User: The target is a DUF3876 domain-containing protein from Bacteroidales: MFSKFNITDSCSTSTDFSMREITGRWVSREGAPAIRIYRNISRKKGGIRLSLTYNNPLEVCDCTVYNVFGLHYIELYERIEITYDREQEVLHLSAFGEYVRQED

The starting binder is a nanobody: AVQLQASGGGFVQPGGSLRLSCAASGFTISDNNMGWFRQAPGKEREFVSAIAWEEGETYYADSVKGRFTISRDNSKNTVYLQMNSLRAEDTATYYCAAMISDDYYDDYRYYWGQGTQVTVSS

A model of the two together, with the target as the first chain:
Amino acid sequence: MFSKFNITDSCSTSTDFSMREITGRWVSREGAPAIRIYRNISRKKGGIRLSLTYNNPLEVCDCTVYNVFGLHYIELYERIEITYDREQEVLHLSAFGEYVRQED
Amino acid sequence: AVQLQASGGGFVQPGGSLRLSCAASGFTISDNNMGWFRQAPGKEREFVSAIAWEEGETYYADSVKGRFTISRDNSKNTVYLQMNSLRAEDTATYYCAAMISDDYYDDYRYYWGQGTQVTVSS
């Protein structure tokens, strides 16, 4: 879904959330695998990572978070789109539903 | 300095074809996300197509899927938009865009070309 493209500037950055806003640990409201979004500082490109933690058995999957003109997604069997409600601090992953930030 | 020069627009009849070119300088197109946007008079600028930096994965707005093809020629540092089966609603100014990472991989800037006019007249 491309409804997140808000390209109104003729010469500057698009109005979008930054990858920095979404780093951290997130827990599902709906029982989906917990996620951690983080930077791998050793990478110049593709350095924003998302790891999913599955239980029973314990398994961690790690993938690149892409941002293509405001379309944020990961590739995990299918493209899973990521949106972020800054006011509520809720992440939405298209295949996994809503996530809230885990306290540290 | 980053520059994007779009060209190839023109006047065409419905069902016709055009190929837009976007020559880039000051950066390497294969290292960055490249795209096409369009804006008709009185409307907001809308996404048309993009080609991603890594493997060159392509993306299209639903309204152009199957009719438009984005591509790039890395040796010429140029992005193309092949537009087939053109319709009156495709009439717009088409803008080439670059999404360029600064020296910091989670920071980026958008750069826009001047645009090239496409007019599809019935």

Where do they meet?

Reply: Target Phe69, a loop residue, lies among binder Asn33, Phe37, Ala50, Ala97, Met99 and Tyr110, numbered sequentially rather than by an antibody scheme. The binder's CDR2 loop meets target Lys45, Tyr66 and Tyr73, CDR3 reaches target Arg20 and Arg39, and framework aromatics cover the target's N-terminal stretch. Every structure and binding outcome here comes from computation, not experiment.

User: How is the first trial, Ala98Leu, expected to bind relative to the start?

Reply: Likely comparably. This CDR3 position only grazes target Phe69 with either side chain, so the added bulk seems to find little use. The start remains the baseline, which changes only when a trial beats it.

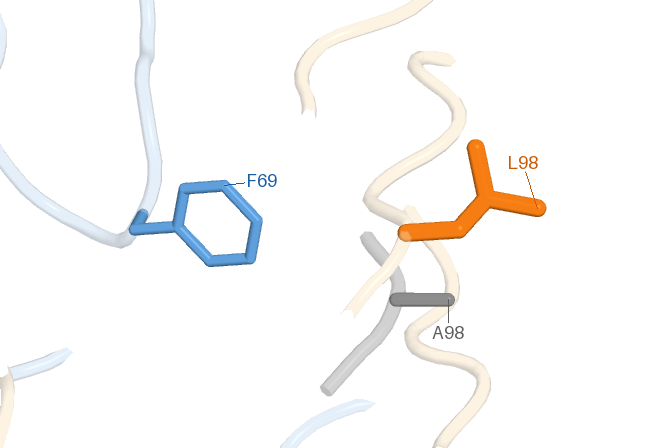
Ala98Leu beside target Phe69, with the old side chain gray, the new one orange and the target's residues blue. In every panel, a dashed line is a polar contact in that particular model; the discussion ignores those that don't recur across predictions.

User: Tell me what Ser101Asn does to affinity.

Reply: It leaves predicted affinity about unchanged. Serine in CDR3 brushes target Lys45, while asparagine finds no lasting partner. The pose shifts, trading some framework contacts for others.

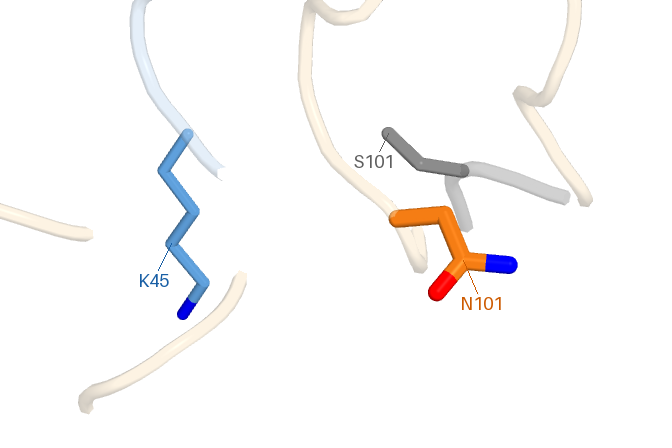
Ser101Asn with target Lys45.

User: Could Tyr104Asp cost the binder some grip?

Reply: No, the modelled grip stays much as before. This CDR3 residue swaps a light touch on target Arg39 for a salt bridge with target Arg20. The cost of pulling water from the charges may offset their attraction.

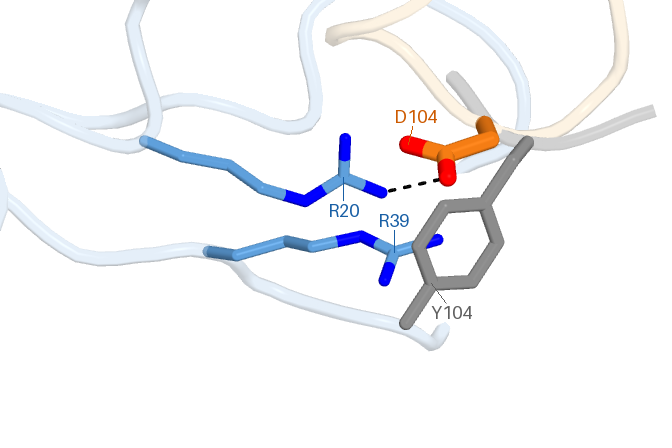
Tyr104Asp with target Arg20 and Arg39.

User: Classify Asn33Thr with Tyr110Asp: enhancing, neutral or detrimental?

Reply: Neutral, as predicted. In CDR1, threonine still rests on target Phe69 but lacks asparagine's hydrogen bond to the target Asn67 backbone. In CDR3, aspartate hardly reaches the Phe69 ring that tyrosine covered. The pose shifts, and the contacts don't explain why these losses are tolerated.

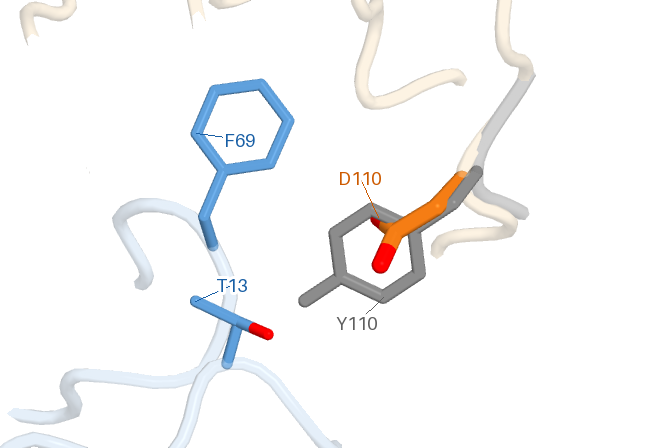
Tyr110Asp with target Thr13 and Phe69, the old binder laid onto the new pose.

User: What is the expected outcome of Arg109Thr?

Reply: Likely comparable to the baseline. Although the pose moves, neither side chain at this CDR3 position holds on to the target, which may be why the charge is dispensable.

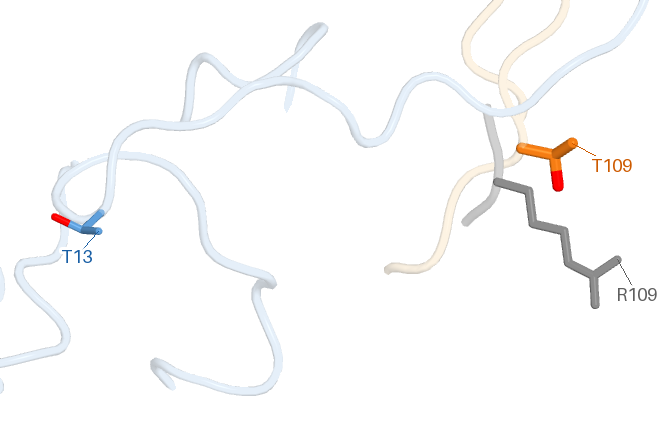
Arg109Thr with target Thr13.

User: What do Ala97Phe and Ser101Trp together do to affinity?

Reply: They lower predicted affinity sharply. In CDR3, Ala97 sits against target Phe69 and Ser101 skims target Lys45, but the variant has no reliable pose. A large ring at 97 might crowd the space Phe69 occupies, though the two mutations can't be separated.

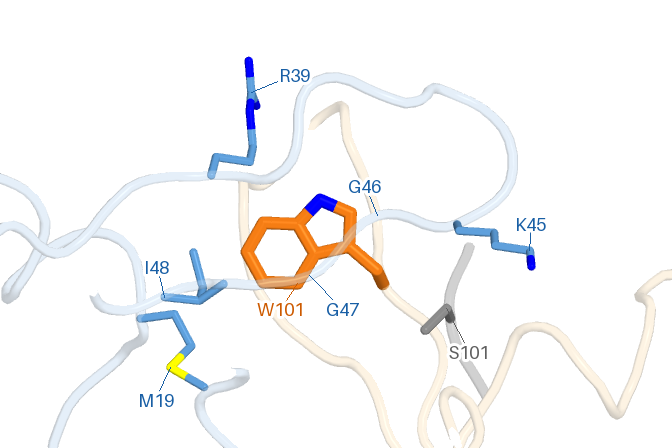
Ser101Trp with target Met19, Arg39, Lys45 and Ile48.

User: Could Trp53Tyr loosen the grip?

Reply: No, the computed grip holds about steady. The smaller CDR2 ring keeps target Lys45 but gives up target Gly46. As the pose shifts, binder Glu54 settles against target Tyr66, perhaps compensating.

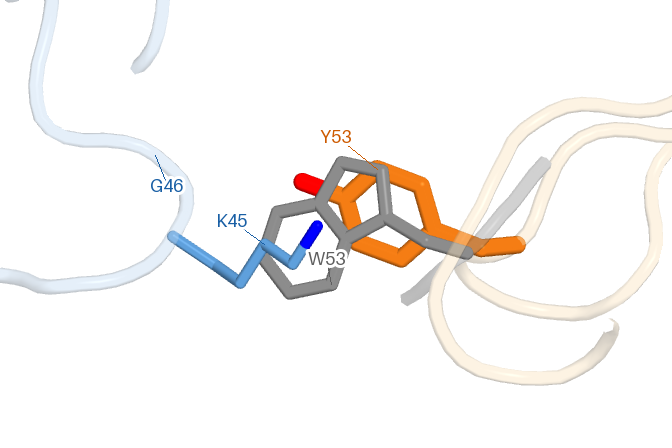
Trp53Tyr with target Lys45 and Gly46.

User: How would you classify Gly35Met with Trp53Asp?

Reply: Strongly detrimental to predicted binding. Gly35 in CDR1 lies just within reach of target Phe69, and Trp53 leans on target Lys45 and Gly46. Methionine could crowd the first site and aspartate strip packing from the second, but without a dependable pose both are conjecture.

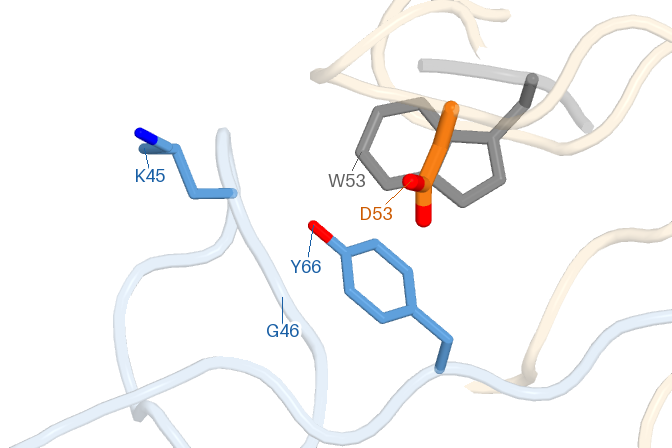
Trp53Asp with target Lys45, Gly46 and Tyr66.

User: Report the expected outcome of Ala97Met with Tyr108Phe.

Reply: Likely impaired relative to the baseline. These CDR3 mutations enlarge the alanine beside target Phe69 and remove the hydroxyl from a tyrosine that grazes target Asp16, Phe17 and Asn67. Crowding at 97 is again plausible, but no clear pose emerges to settle the cause.

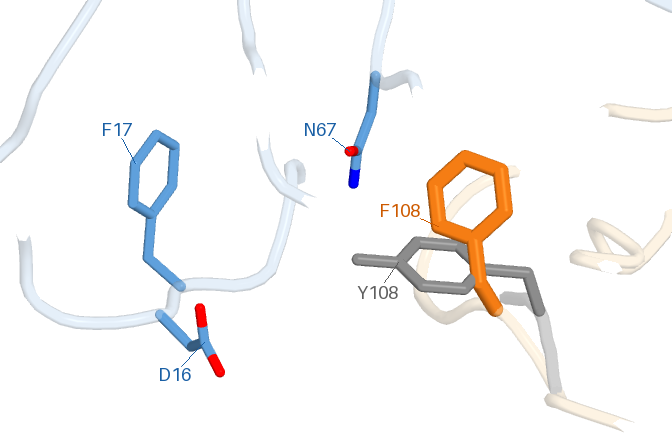
Tyr108Phe with target Asp16, Phe17 and Asn67.

User: Tell me what Ala97Gly with Tyr110Asp does to affinity.

Reply: It is predicted to lower it. Both original side chains touch target Phe69, and the variant can't be placed with confidence. Tyr110Asp is tolerated alongside Asn33Thr, so losing alanine's methyl and loosening the backbone may matter, alone or in combination with it.

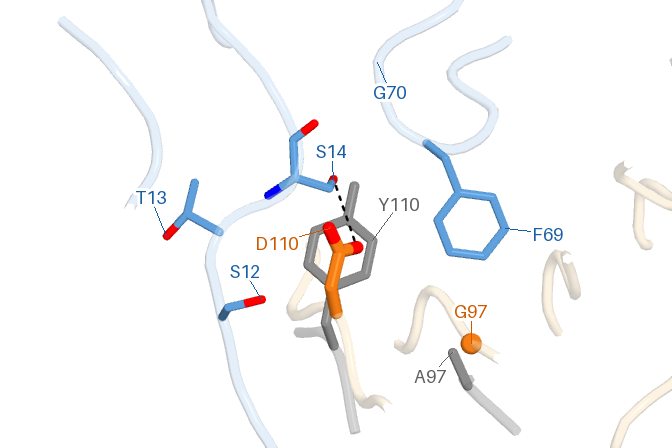
Tyr110Asp and Ala97Gly with target Ser12, Thr13, Ser14 and Phe69.

User: Could Glu57Arg cost the binder some grip?

Reply: No, the predicted grip tightens, and this becomes the baseline. Glutamate at this CDR2 position has no steady partner, whereas arginine lightly touches target Tyr73 and Glu75. A positive charge plausibly suits the neighbourhood of that acid better than a negative one. Elsewhere, binder Asp31 gains a salt bridge with target Lys45, so the benefit may be partly indirect.

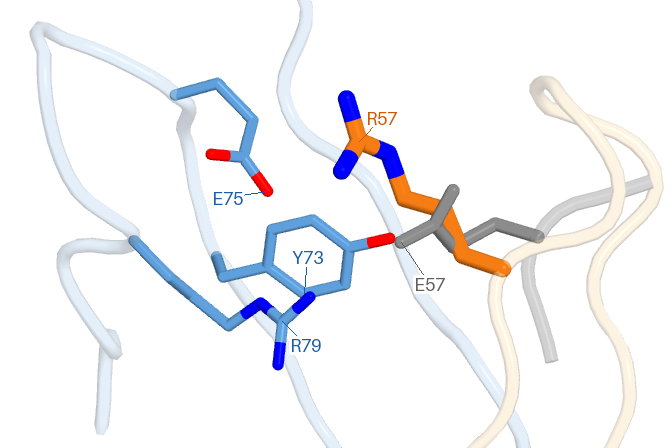
Glu57Arg with target Tyr73, Glu75 and Arg79.

User: Is Tyr104Phe with Asp107Ser enhancing, neutral or detrimental?

Reply: Neutral in the model, so neither is kept. In CDR3, phenylalanine lies against target Arg39 and Lys44, which tyrosine only brushes, while serine gives up aspartate's salt bridge with target Arg20. The gain and loss may cancel.

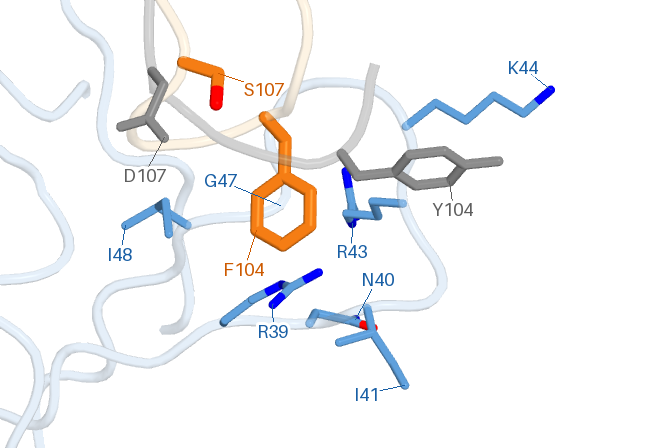
Tyr104Phe and Asp107Ser with target Arg39, Ile41, Arg43 and Lys44, the old binder laid onto the new pose.

User: How should Met99Gln with Ser101Phe compare with the baseline?

Reply: Binding is likely improved, and both CDR3 mutations carry forward. Glutamine keeps methionine's packing on target Val68 and Phe69 and adds hydrogen bonds to the target's Asn67 side chain and Asn67 and Phe69 backbone. Its amide can both donate and accept, which suits exposed backbone groups. Phenylalanine meets target Lys45 and Gly46, where serine has no stable contact. The pose shifts and binder Asp31 loses its salt bridge. Neither mutation can take the credit alone.

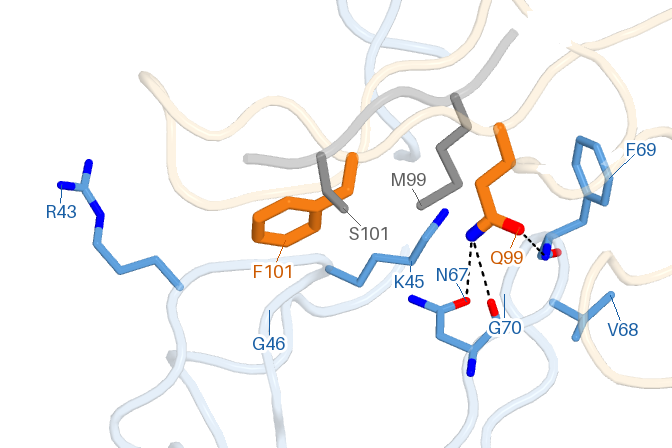
Met99Gln and Ser101Phe with target Lys45, Gly46, Asn67, Val68 and Phe69.

User: What does Asn33Ala with Tyr110His do to affinity?

Reply: It lowers the computed affinity. Alanine touches target Val68 and Phe69 but can't make asparagine's hydrogen bond to the target Asn67 backbone. Histidine keeps target Phe69, yet loses tyrosine's packing along target Ser12 to Ser14 and the backbone hydrogen bond with Ser12, as the pose shifts. Both positions tolerate other mutations in the starting design, so their importance may depend on the replacement and the surrounding interface.

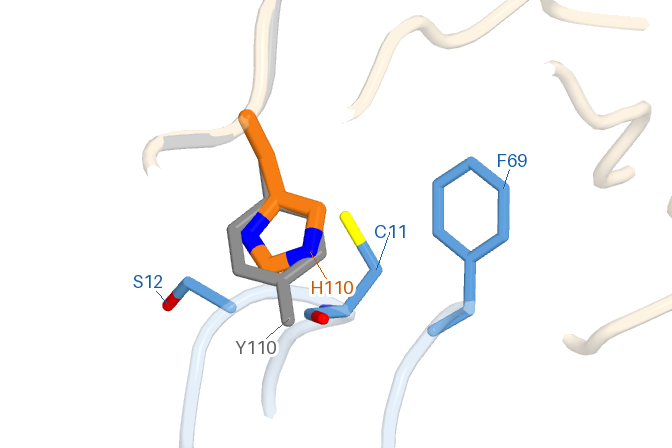
Tyr110His with target Cys11, Ser12 and Phe69, the old binder laid onto the new pose.

User: Could Ile29Val weaken the hold?

Reply: No, the hold is expected to stay as it is. Neither residue at this CDR1 position engages the target steadily, and the small trim appears harmless. Ile29 stays.

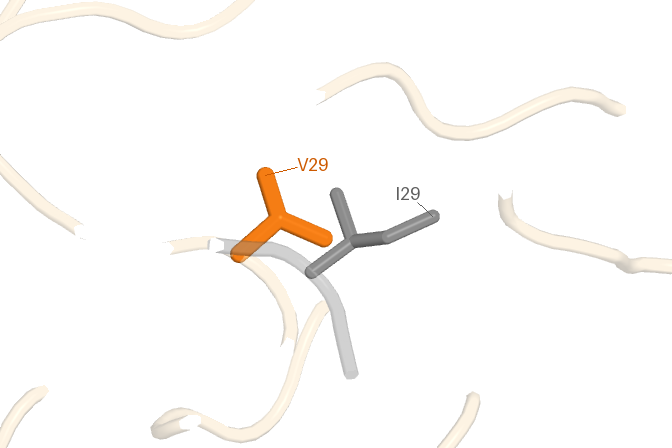
Ile29Val, with no target residue close enough to draw.

User: Classify the effect of Trp53Ala with Gln99Asp.

Reply: Detrimental, with a large predicted drop. Alanine loses tryptophan's contact with target Lys45. Aspartate keeps the packing and backbone hydrogen bond at target Phe69 but loses glutamine's bonds to target Asn67, plausibly because it is shorter and its side chain can't donate. Binder Arg57 also ends up near target Arg79, a like charge. Any of these could contribute.

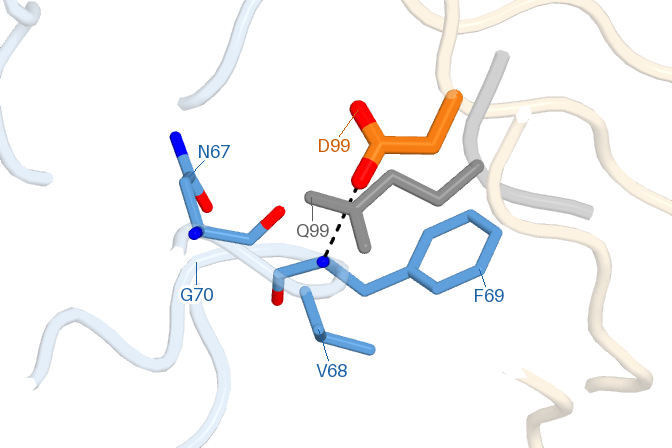
Gln99Asp with target Asn67, Val68, Phe69 and Gly70.

User: Report the expected outcome of Ala52Asp with Glu54Asp.

Reply: Likely improved, and both CDR2 mutations join the baseline. Glu54 only rests against target Tyr66, while the shorter Asp54 also hydrogen-bonds to it, suggesting a better-placed carboxylate. Asp52 grazes target Val68, as alanine does, and also target Tyr73. Binder Asp31 regains its salt bridge with target Lys45, while binder Arg57 loses one with target Glu75. Each mutation's share is unknown.

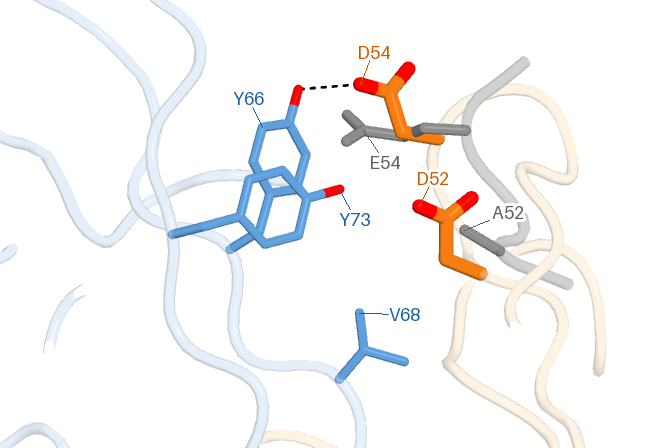
Glu54Asp and Ala52Asp with target Tyr66, Val68 and Tyr73.

User: Tell me what Trp53Asp with Gln99Asp does to affinity.

Reply: It lowers modelled affinity greatly. Trp53 now spans target Lys45, Gly46, Thr64 and Tyr66, and aspartate replaces all that with a backbone hydrogen bond to Lys45. Asp99 again lacks the bonds to target Asn67. Lost packing and lost hydrogen bonds are both plausible causes.

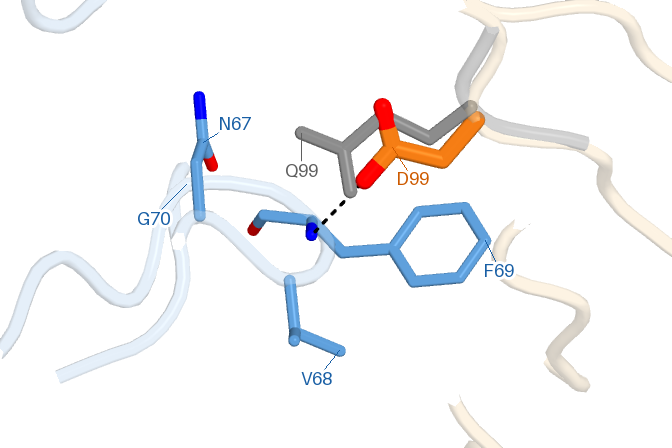
Gln99Asp beside target Asn67, Val68, Phe69 and Gly70.

User: Could Trp53Tyr with Asp54Glu cost some grip?

Reply: Yes, the predicted grip loosens. Tyrosine retains only a faint touch on target Lys45, and glutamate barely meets target Tyr66, losing the hydrogen bond. Binder Asp31 also lets go of target Lys45. Trp53Tyr alone is neutral in the starting design, so the loss may reflect the longer acid, a greater role for tryptophan in this pose, or both.

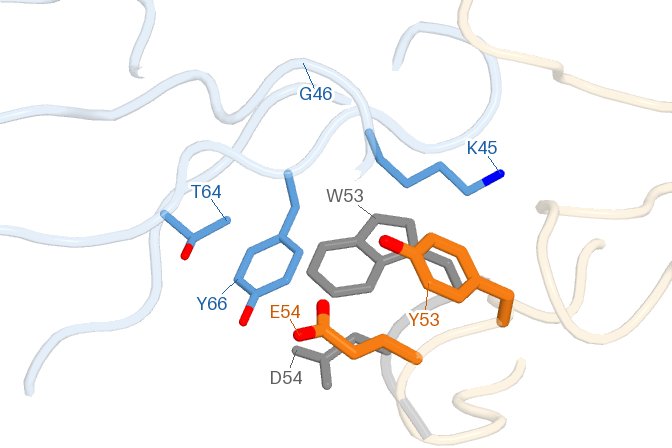
Trp53Tyr and Asp54Glu with target Lys45, Gly46, Thr64 and Tyr66.

User: Which design ranks best overall?

Reply: The one carrying Ala52Asp, Glu54Asp, Glu57Arg, Met99Gln and Ser101Phe. It ranks far above the start in predicted binding, with a confidently modelled interface.

Its sequence is: AVQLQASGGGFVQPGGSLRLSCAASGFTISDNNMGWFRQAPGKEREFVSAIDWDEGRTYYADSVKGRFTISRDNSKNTVYLQMNSLRAEDTATYYCAAQIFDDYYDDYRYYWGQGTQVTVSS

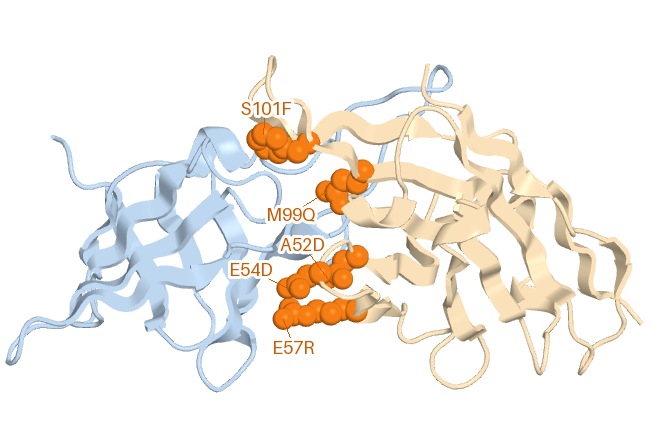
The whole final complex, target pale blue and binder pale orange, with side chains that differ from the start as orange spheres.

User: What does this target want from a binder?

Reply: The predictions favor a snug pocket for target Phe69, lined by binder aromatics Phe37, Phe47 and Tyr110 and the small Ala50 and Ala97. Beside it, they favor neutral amides at binder 33 and 99, hydrogen-bonding to the target backbone around Asn67. Binder Tyr110 and Trp112 hold the target's N-terminal stretch through packing and backbone hydrogen bonds.

In CDR2, they favor a broad aromatic at 53 over target Lys45 and Gly46, a short acid at 54 for target Tyr66, accompanied by Asp52, and arginine at 57, which in the final design hydrogen-bonds to target Tyr66 and Tyr73. Binder Phe101 ends up against target Arg39 and Ile48, while binder acids at 31, 103 and 106 pair with target Lys45 and Arg39.

They disfavor variants that resize Ala97, add bulk at Gly35, or combine loss of the ring at 53 with aspartate at 99. On the improved baselines, they also disfavor Asn33Ala with Tyr110His and Trp53Tyr with Asp54Glu. All these warnings come from paired mutations, and only Glu57Arg shows a predicted gain on its own, so the preferences are firmest for the combinations tried.